# Shaping a minibinder against a bacterial tyrosine kinase

The starting design was a 65-residue minibinder of strands and helices, with no reliably predicted position on its target, a bacterial tyrosine-protein kinase of the CpsD/CapB family. All structures and binding outcomes described here were computed, not measured.

Target sequence: MFKRKEQNITTTAPIDLTTINEPTSVITEQIKTIRTNINFAATDKNLRTLMVTSAMMGEGKSTVSGNLAVEYAKEGMQVLLVDADLRRPTIHKTFGLENHKGLSSWLANQMDNVNDAIHPVIGNLFVMTSGPKPPNPVELLGSNKMTEFLTSATRKLDLVIVDAPPILPVTDSQLLANKVDGTVLVVRQG

Starting binder sequence: MIIVFFNNKVFIFLDEEELSKYDKEELKKIVRKALKKFRKDFSELPDSNIKIYSTDSKSLEEFLR

Here is the predicted structure of the unmutated complex.
């Protein structure tokens, strides 16, 4: 029996899934425009992995990654949203999921079955939570096992979106950039 | 502002308010500074590989061309 049930862990989720809650809003239309333009830019190439990061903390990367994942899933794609911000994870809170096992657990060889960390949440959207905070996030994200995980996921799913830590404070996202097909950088300008 | 790196190209998405605040050269400098931290080889991309789009447009049109 999975721990997942009807409950949200908390009412203080850090991001708003505006594409679900306010489908006709300006923000939702902006997310749809971004998705459409990414798809157009990728018509000649297979875009299977997309990292979302930001320059600094608090610039909206998780809001963009979560809402973009929802929009791709609404388009009919099988989408996995991976919380790779192992230092300050937020995705499990947004989707009301337990975070006792996740990406960190898998990468550290603390799980037998990766599917125990992957949760169906909305239609075609699946979420892999970050897991407990590891002592060595950079090493885990830069590891061969991370590469193997992404490769395996893209064989089973249409798109993997990786929510990554900000690029200026730490090097985690720099290592992930070499493992993905494309990168979305969120920058707040005031 | 949303910046997408794909296929050795950079795509910049701005809303109308942001687009009115910056000229083309300022935007390219901001992008190159951010890219230098991220991937050094991207900081040397030619200007022709940097595309700027409005998130308020339904069509894929480059606003600076």

Each mutant was built from the best design so far, called the template, and compared with it. Mutations were always in the binder.

## The binder's strands and flanking helices

When serine in place of Phe6 and asparagine in place of Phe38 were modeled, the predicted complex was destabilized. The first strand and second helix each lost an aromatic ring, but neither design had a dependable pose to explain the result.

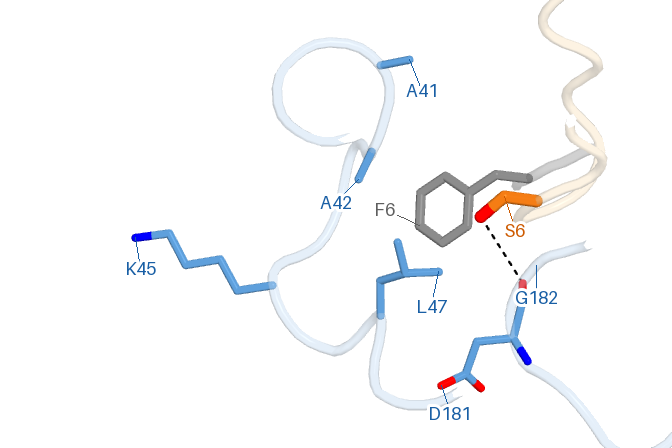
Serine in place of Phe6, with the old side chain gray, the new one orange, and target residues including Ala41, Ala42 and Leu47 blue. Each close-up shows one of several predicted models, with close polar atoms joined by dashes; the description keeps to bonds found in a majority of the models.

Once tyrosine was introduced in place of Ile3, the predicted interaction weakened. A larger, more polar side chain now occupied this first-strand position, and the binder's placement remained uncertain.

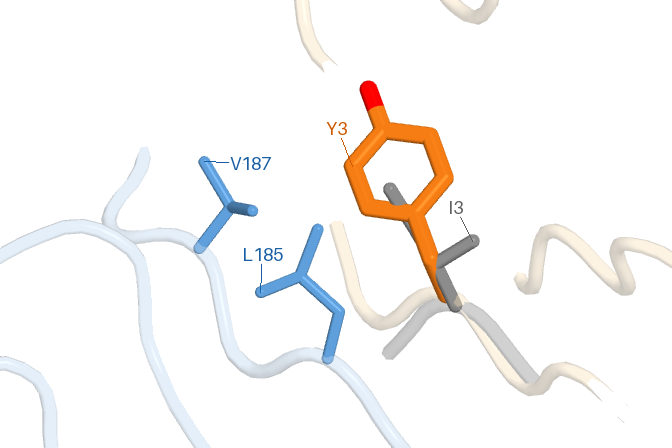
Tyrosine in place of Ile3, beside target Leu185 and Val187.

Next to the template, the mutant with leucine in place of Phe13, arginine in place of Glu18 and leucine in place of Lys37 was predicted to bind worse. The mutations spanned the second strand and the first two helices, with no trustworthy contacts to separate their effects.

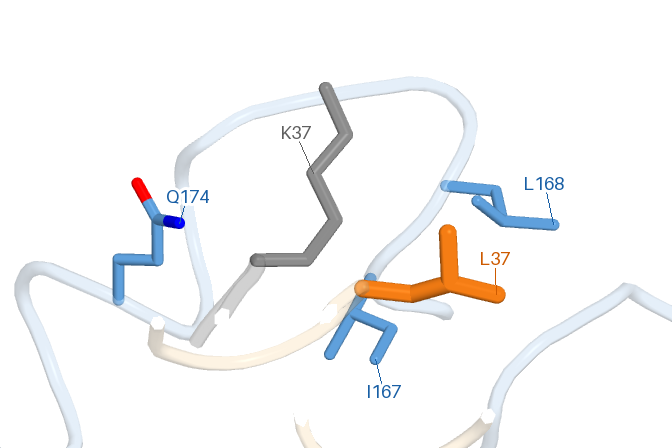
Leucine in place of Lys37, with target Ile167, Leu168 and Gln174.

With serine in place of Phe6 on its own, recognition of the target was expected to deteriorate. This suggested that a small polar side chain suited the position poorly, although no clear pose showed why.

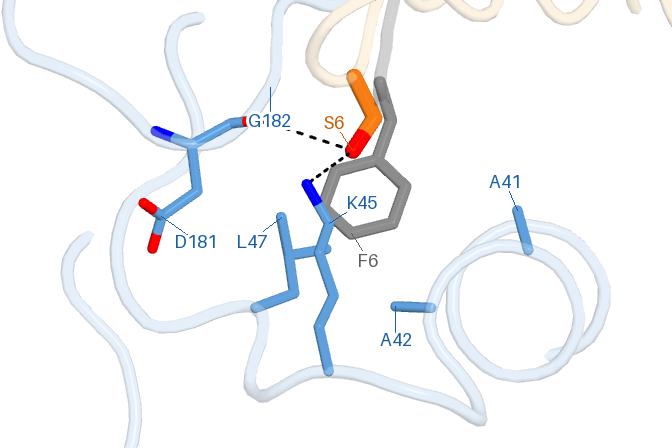
Serine in place of Phe6, with target Ala41, Lys45, Leu47 and Asp181.

For tryptophan in place of Ile2, with asparagine in place of both Ile3 and Leu60, the computed verdict was unfavorable. Aliphatic side chains in the first strand and fourth helix had become bulky or polar. Again, no settled interface offered an explanation.

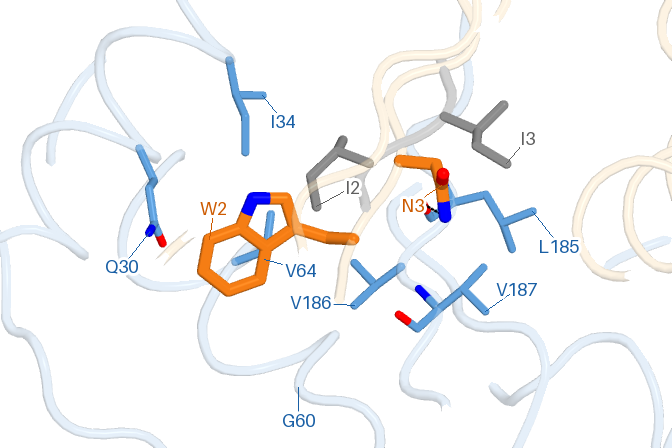
Tryptophan in place of Ile2 and asparagine in place of Ile3, with target Ile34, Val64 and Leu185.

When glutamine in place of Phe11 was modeled, the predicted complex was greatly stabilized. The binder now took a definite pose, in which Gln11, on the second strand, lay against target Asn37 and hydrogen-bonded to its backbone. An amide can donate a hydrogen bond that a phenyl ring cannot, which probably suited this part of the target helix. This mutant became the template.

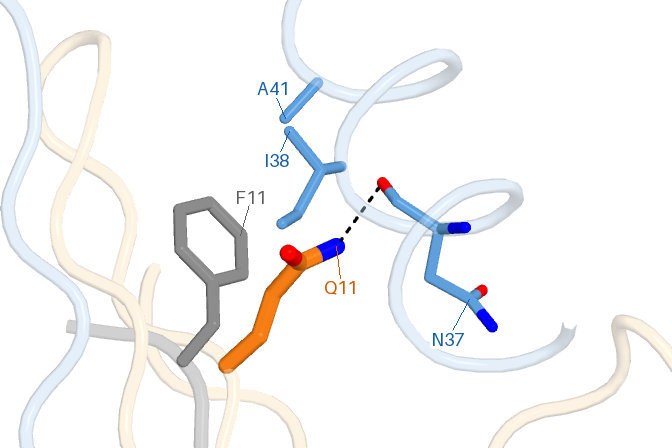
Glutamine in place of Phe11, with target Asn37, Ile38 and Ala41.

## The binder's sheet against the target's strand and helix

Once threonine was introduced in place of Ile3 and phenylalanine in place of Tyr53, the predicted interaction weakened sharply. Ile3 had packed against target Leu185 and paired with it backbone to backbone, while Tyr53, on the third strand, had rested on target Asn37. The mutant lost its defined pose. Either the smaller nonpolar surface at position 3 or the missing hydroxyl at position 53 could have contributed.

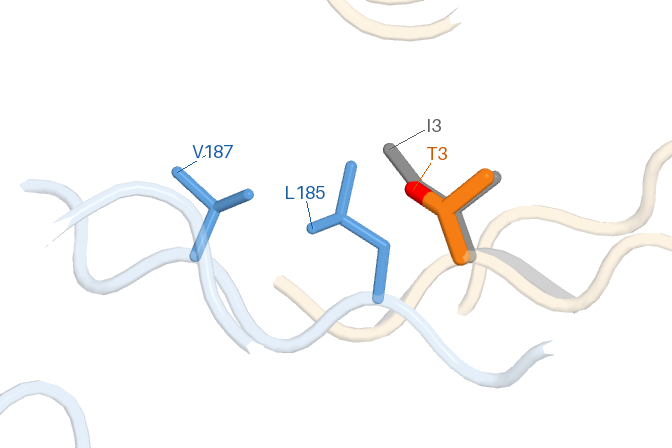
Threonine in place of Ile3, beside target Leu185 and Val187.

Next to the template, the mutant with proline in place of Lys9 and tyrosine in place of Phe13 was predicted to bind far worse. On the second strand, Lys9 had only grazed target Ala41, whereas Phe13 had lain against target Ile34 and Asn37. The binder could no longer be placed reliably. Proline may have distorted the strand, or the added hydroxyl may have fitted poorly.

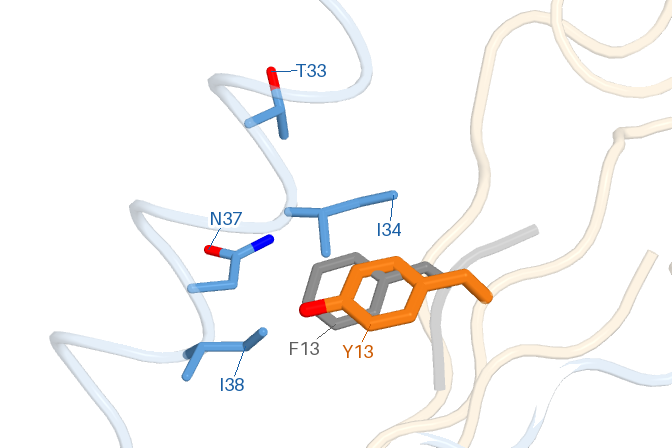
Tyrosine in place of Phe13, with target Thr33, Ile34, Asn37 and Ile38.

With glutamine in place of Met1, glutamate in place of Tyr22 and tyrosine in place of Lys58, recognition was expected to deteriorate severely. Met1 had made a backbone hydrogen bond with target Val187, and the other two, both in loops, had no persistent target contact. The pose became uncertain, which these contacts did not explain.

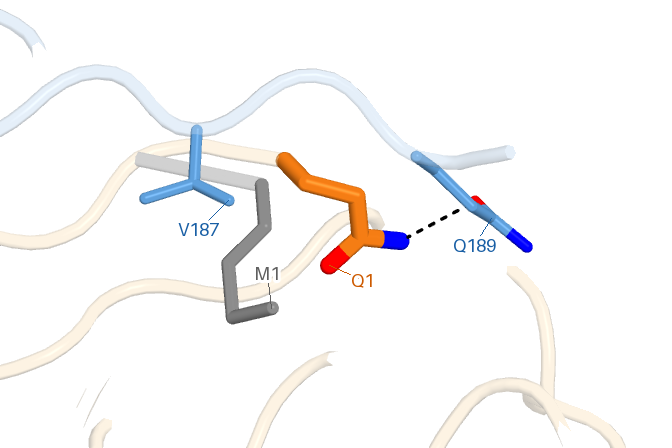
Glutamine in place of Met1, beside target Val187 and Gln189.

For glycine in place of Asn7 and leucine in place of Thr55, the computed verdict was favorable. Asn7, in a loop, had hydrogen-bonded to target Asp44 and the Ala41 backbone and touched Lys45, whereas Gly7 merely brushed target Asp181. Binder Lys9 took over the bond to Ala41 and formed a salt bridge with Asp44, while binder Phe6 lost contact with target Lys45, Leu47 and Asp181.

On the third strand, Leu55 gave up threonine's hydrogen bond to target Gln30 but still lay against it and also reached Thr33. A more flexible turn or broader packing might have been responsible. Both mutations were carried forward.

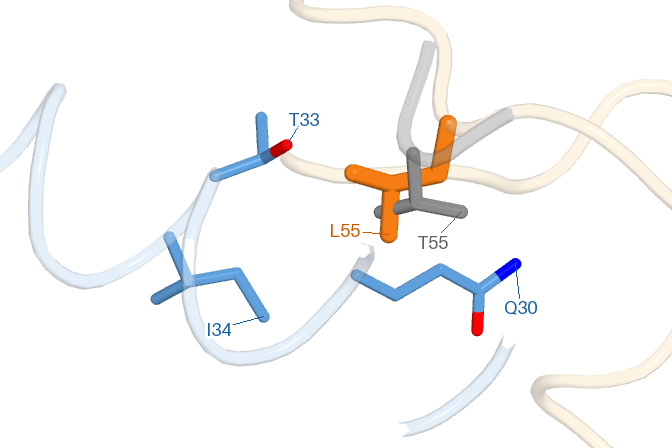
Leucine in place of Thr55, with target Gln30, Thr33 and Ile34.

## The first strand and second helix

When leucine in place of both Ile2 and Phe6 was modeled with histidine in place of Lys37, the predicted complex was stabilized. Ile2 had touched only target Val64, and Leu2 added Ile34 and Val184. Position 6 kept target Ala41 and exchanged Ala42 for Gly182. Lys37 had leaned on target Ile167 and Leu168, whereas His37 packed against Ile167 and Gln174, hydrogen-bonding to the Ile167 backbone and to Gln174.

Binder Phe63 and Leu64 also gained contacts with target Val64 and Gly60, respectively. Fuller nonpolar packing and new hydrogen bonds plausibly helped, though no single mutation could be credited. All three entered the template.

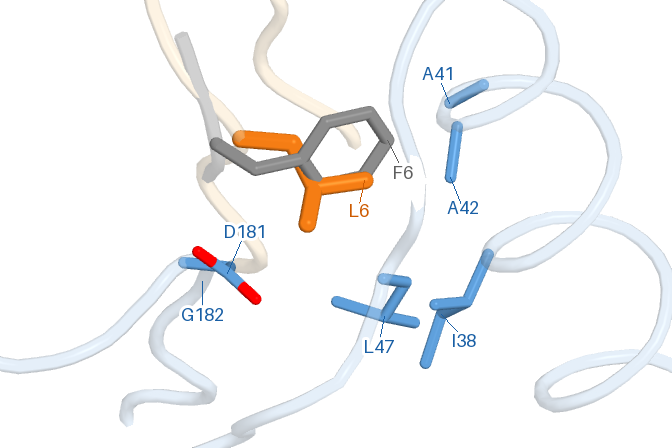
Leucine in place of Phe6, with target Ile38, Ala41, Ala42 and Gly182.

Once leucine was introduced in place of Phe38, the predicted interaction weakened. The ring had lain against target Ile167 and Ala177, while leucine touched Thr183 instead. New contacts from binder Phe5 to target Leu185 and binder Tyr22 to target Gln189 did not compensate, and binder Leu64 left target Gly60. The larger ring probably filled this nonpolar patch better.

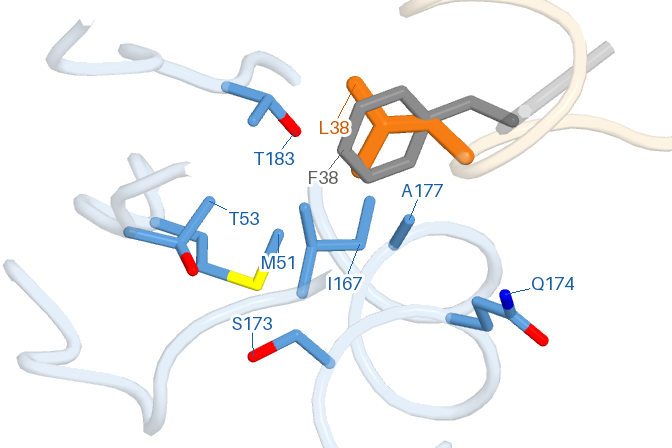
Leucine in place of Phe38, with target Ile167, Ala177 and Thr183.

Next to the template, the mutant with threonine in place of Val4 was predicted to bind about equally well. Both side chains packed against target Ile38 and Val184, presumably because they share a branched shape. Binder Leu6 shifted from target Ala41 to Ala42 and Leu47, and Leu64 lost its contact with target Gly60. The template kept valine.

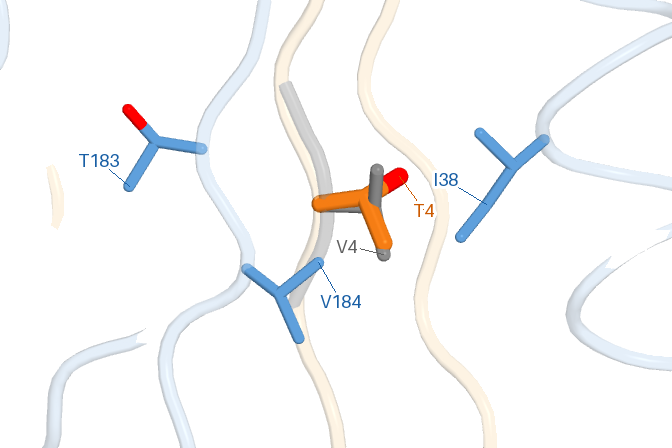
Threonine in place of Val4, with target Ile38, Thr183 and Val184.

With methionine in place of Ile3, asparagine in place of Phe5 and aspartate in place of Gly7, recognition was expected to deteriorate greatly. Met3 preserved the contacts with target Leu185. Asn5 kept the backbone bond to target Thr183 but lost the ring's packing, and Asp7 formed a salt bridge with target Lys45. Elsewhere, binder Met1 and Phe38 gained packing while Lys9, Phe63 and Leu64 lost some. The missing ring or a less accommodating turn may have outweighed the new charge pair.

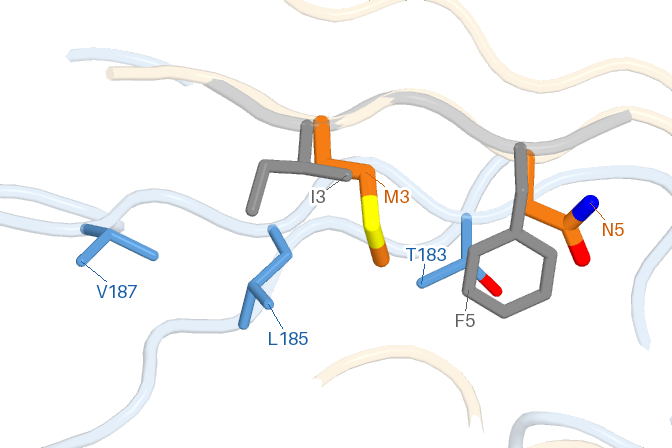
Methionine in place of Ile3 and asparagine in place of Phe5, with target Thr183, Leu185 and Val187.

For threonine in place of Val4 together with leucine in place of Phe38, the computed verdict was unfavorable. Thr4 retained valine's contacts, while Leu38 kept target Ile167 but lost Ala177. A new hydrogen bond from the backbone of binder Leu60 to target Gln30 did not rescue the mutant. Given the single mutants, position 38 was the likelier cause.

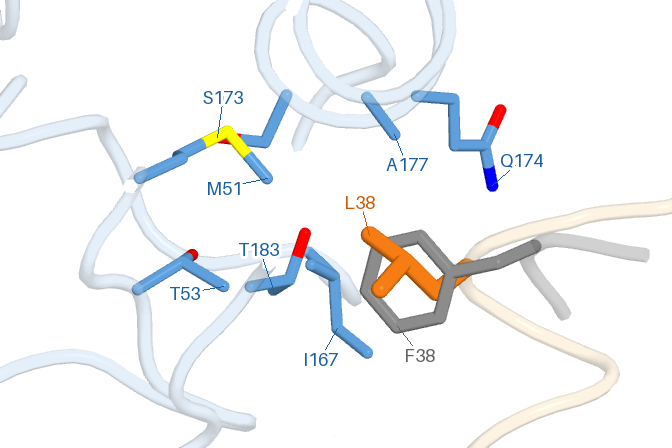
Leucine in place of Phe38, with target Met51, Ile167 and Ala177.

When phenylalanine in place of Leu2 was modeled, the predicted complex was destabilized. The ring kept target Ile34 and Val64 and traded Val184 for Val186. Binder Gln11 and Leu55 gained packing, but binder Phe63 lost target Ile27, Ile31 and Thr63. The extra bulk may have displaced the binder's fourth helix.

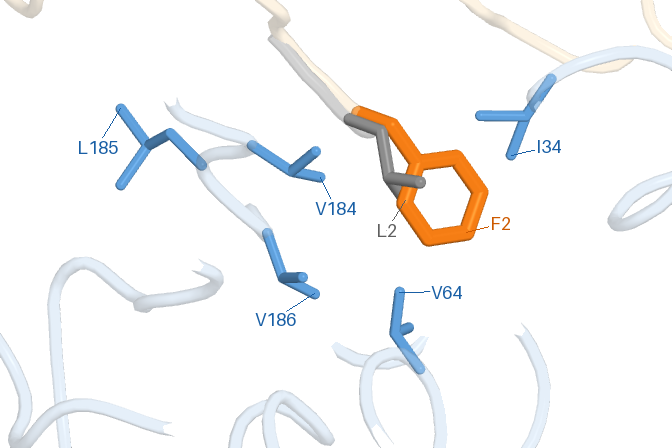
Phenylalanine in place of Leu2, with target Ile34, Val64, Val184 and Val186.

## The whole interface

The best design carried Leu2, Leu6, Gly7, Gln11, His37 and Leu55. It had a confidently modeled interface and was predicted to bind far better than the starting design.

Final binder sequence: MLIVFLGNKVQIFLDEEELSKYDKEELKKIVRKALKHFRKDFSELPDSNIKIYSLDSKSLEEFLR

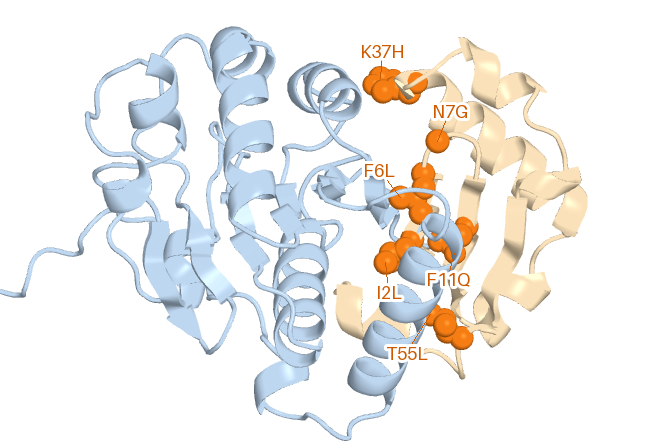
The final complex, with the target pale blue, the binder pale orange and side chains that differ from the start as orange spheres.

The predictions favored a binder whose first strand paired, through the backbone at positions 1, 3 and 5, with target Val187, Leu185 and Thr183. Its side chains were largely nonpolar: leucine at 2 and 6, isoleucine at 3, phenylalanine at 5, and valine or threonine at 4. The clearest gain came from glutamine at 11, bonded to the backbone of target Asn37, while binder Phe13, Tyr53 and Leu55 covered the same helix.

The favored design also set phenylalanine at 38 against target Ile167 and Ala177, and kept Phe63 seated against target Ile27, Ile31 and Val64. Hydrogen-bonding histidine at 37 and a glycine turn at 7, with Lys9 reaching target Asp44, were supported only in combination with other mutations. The predictions argued against aromatic side chains at 2, 3 or 11, serine at 6, and leucine at 38.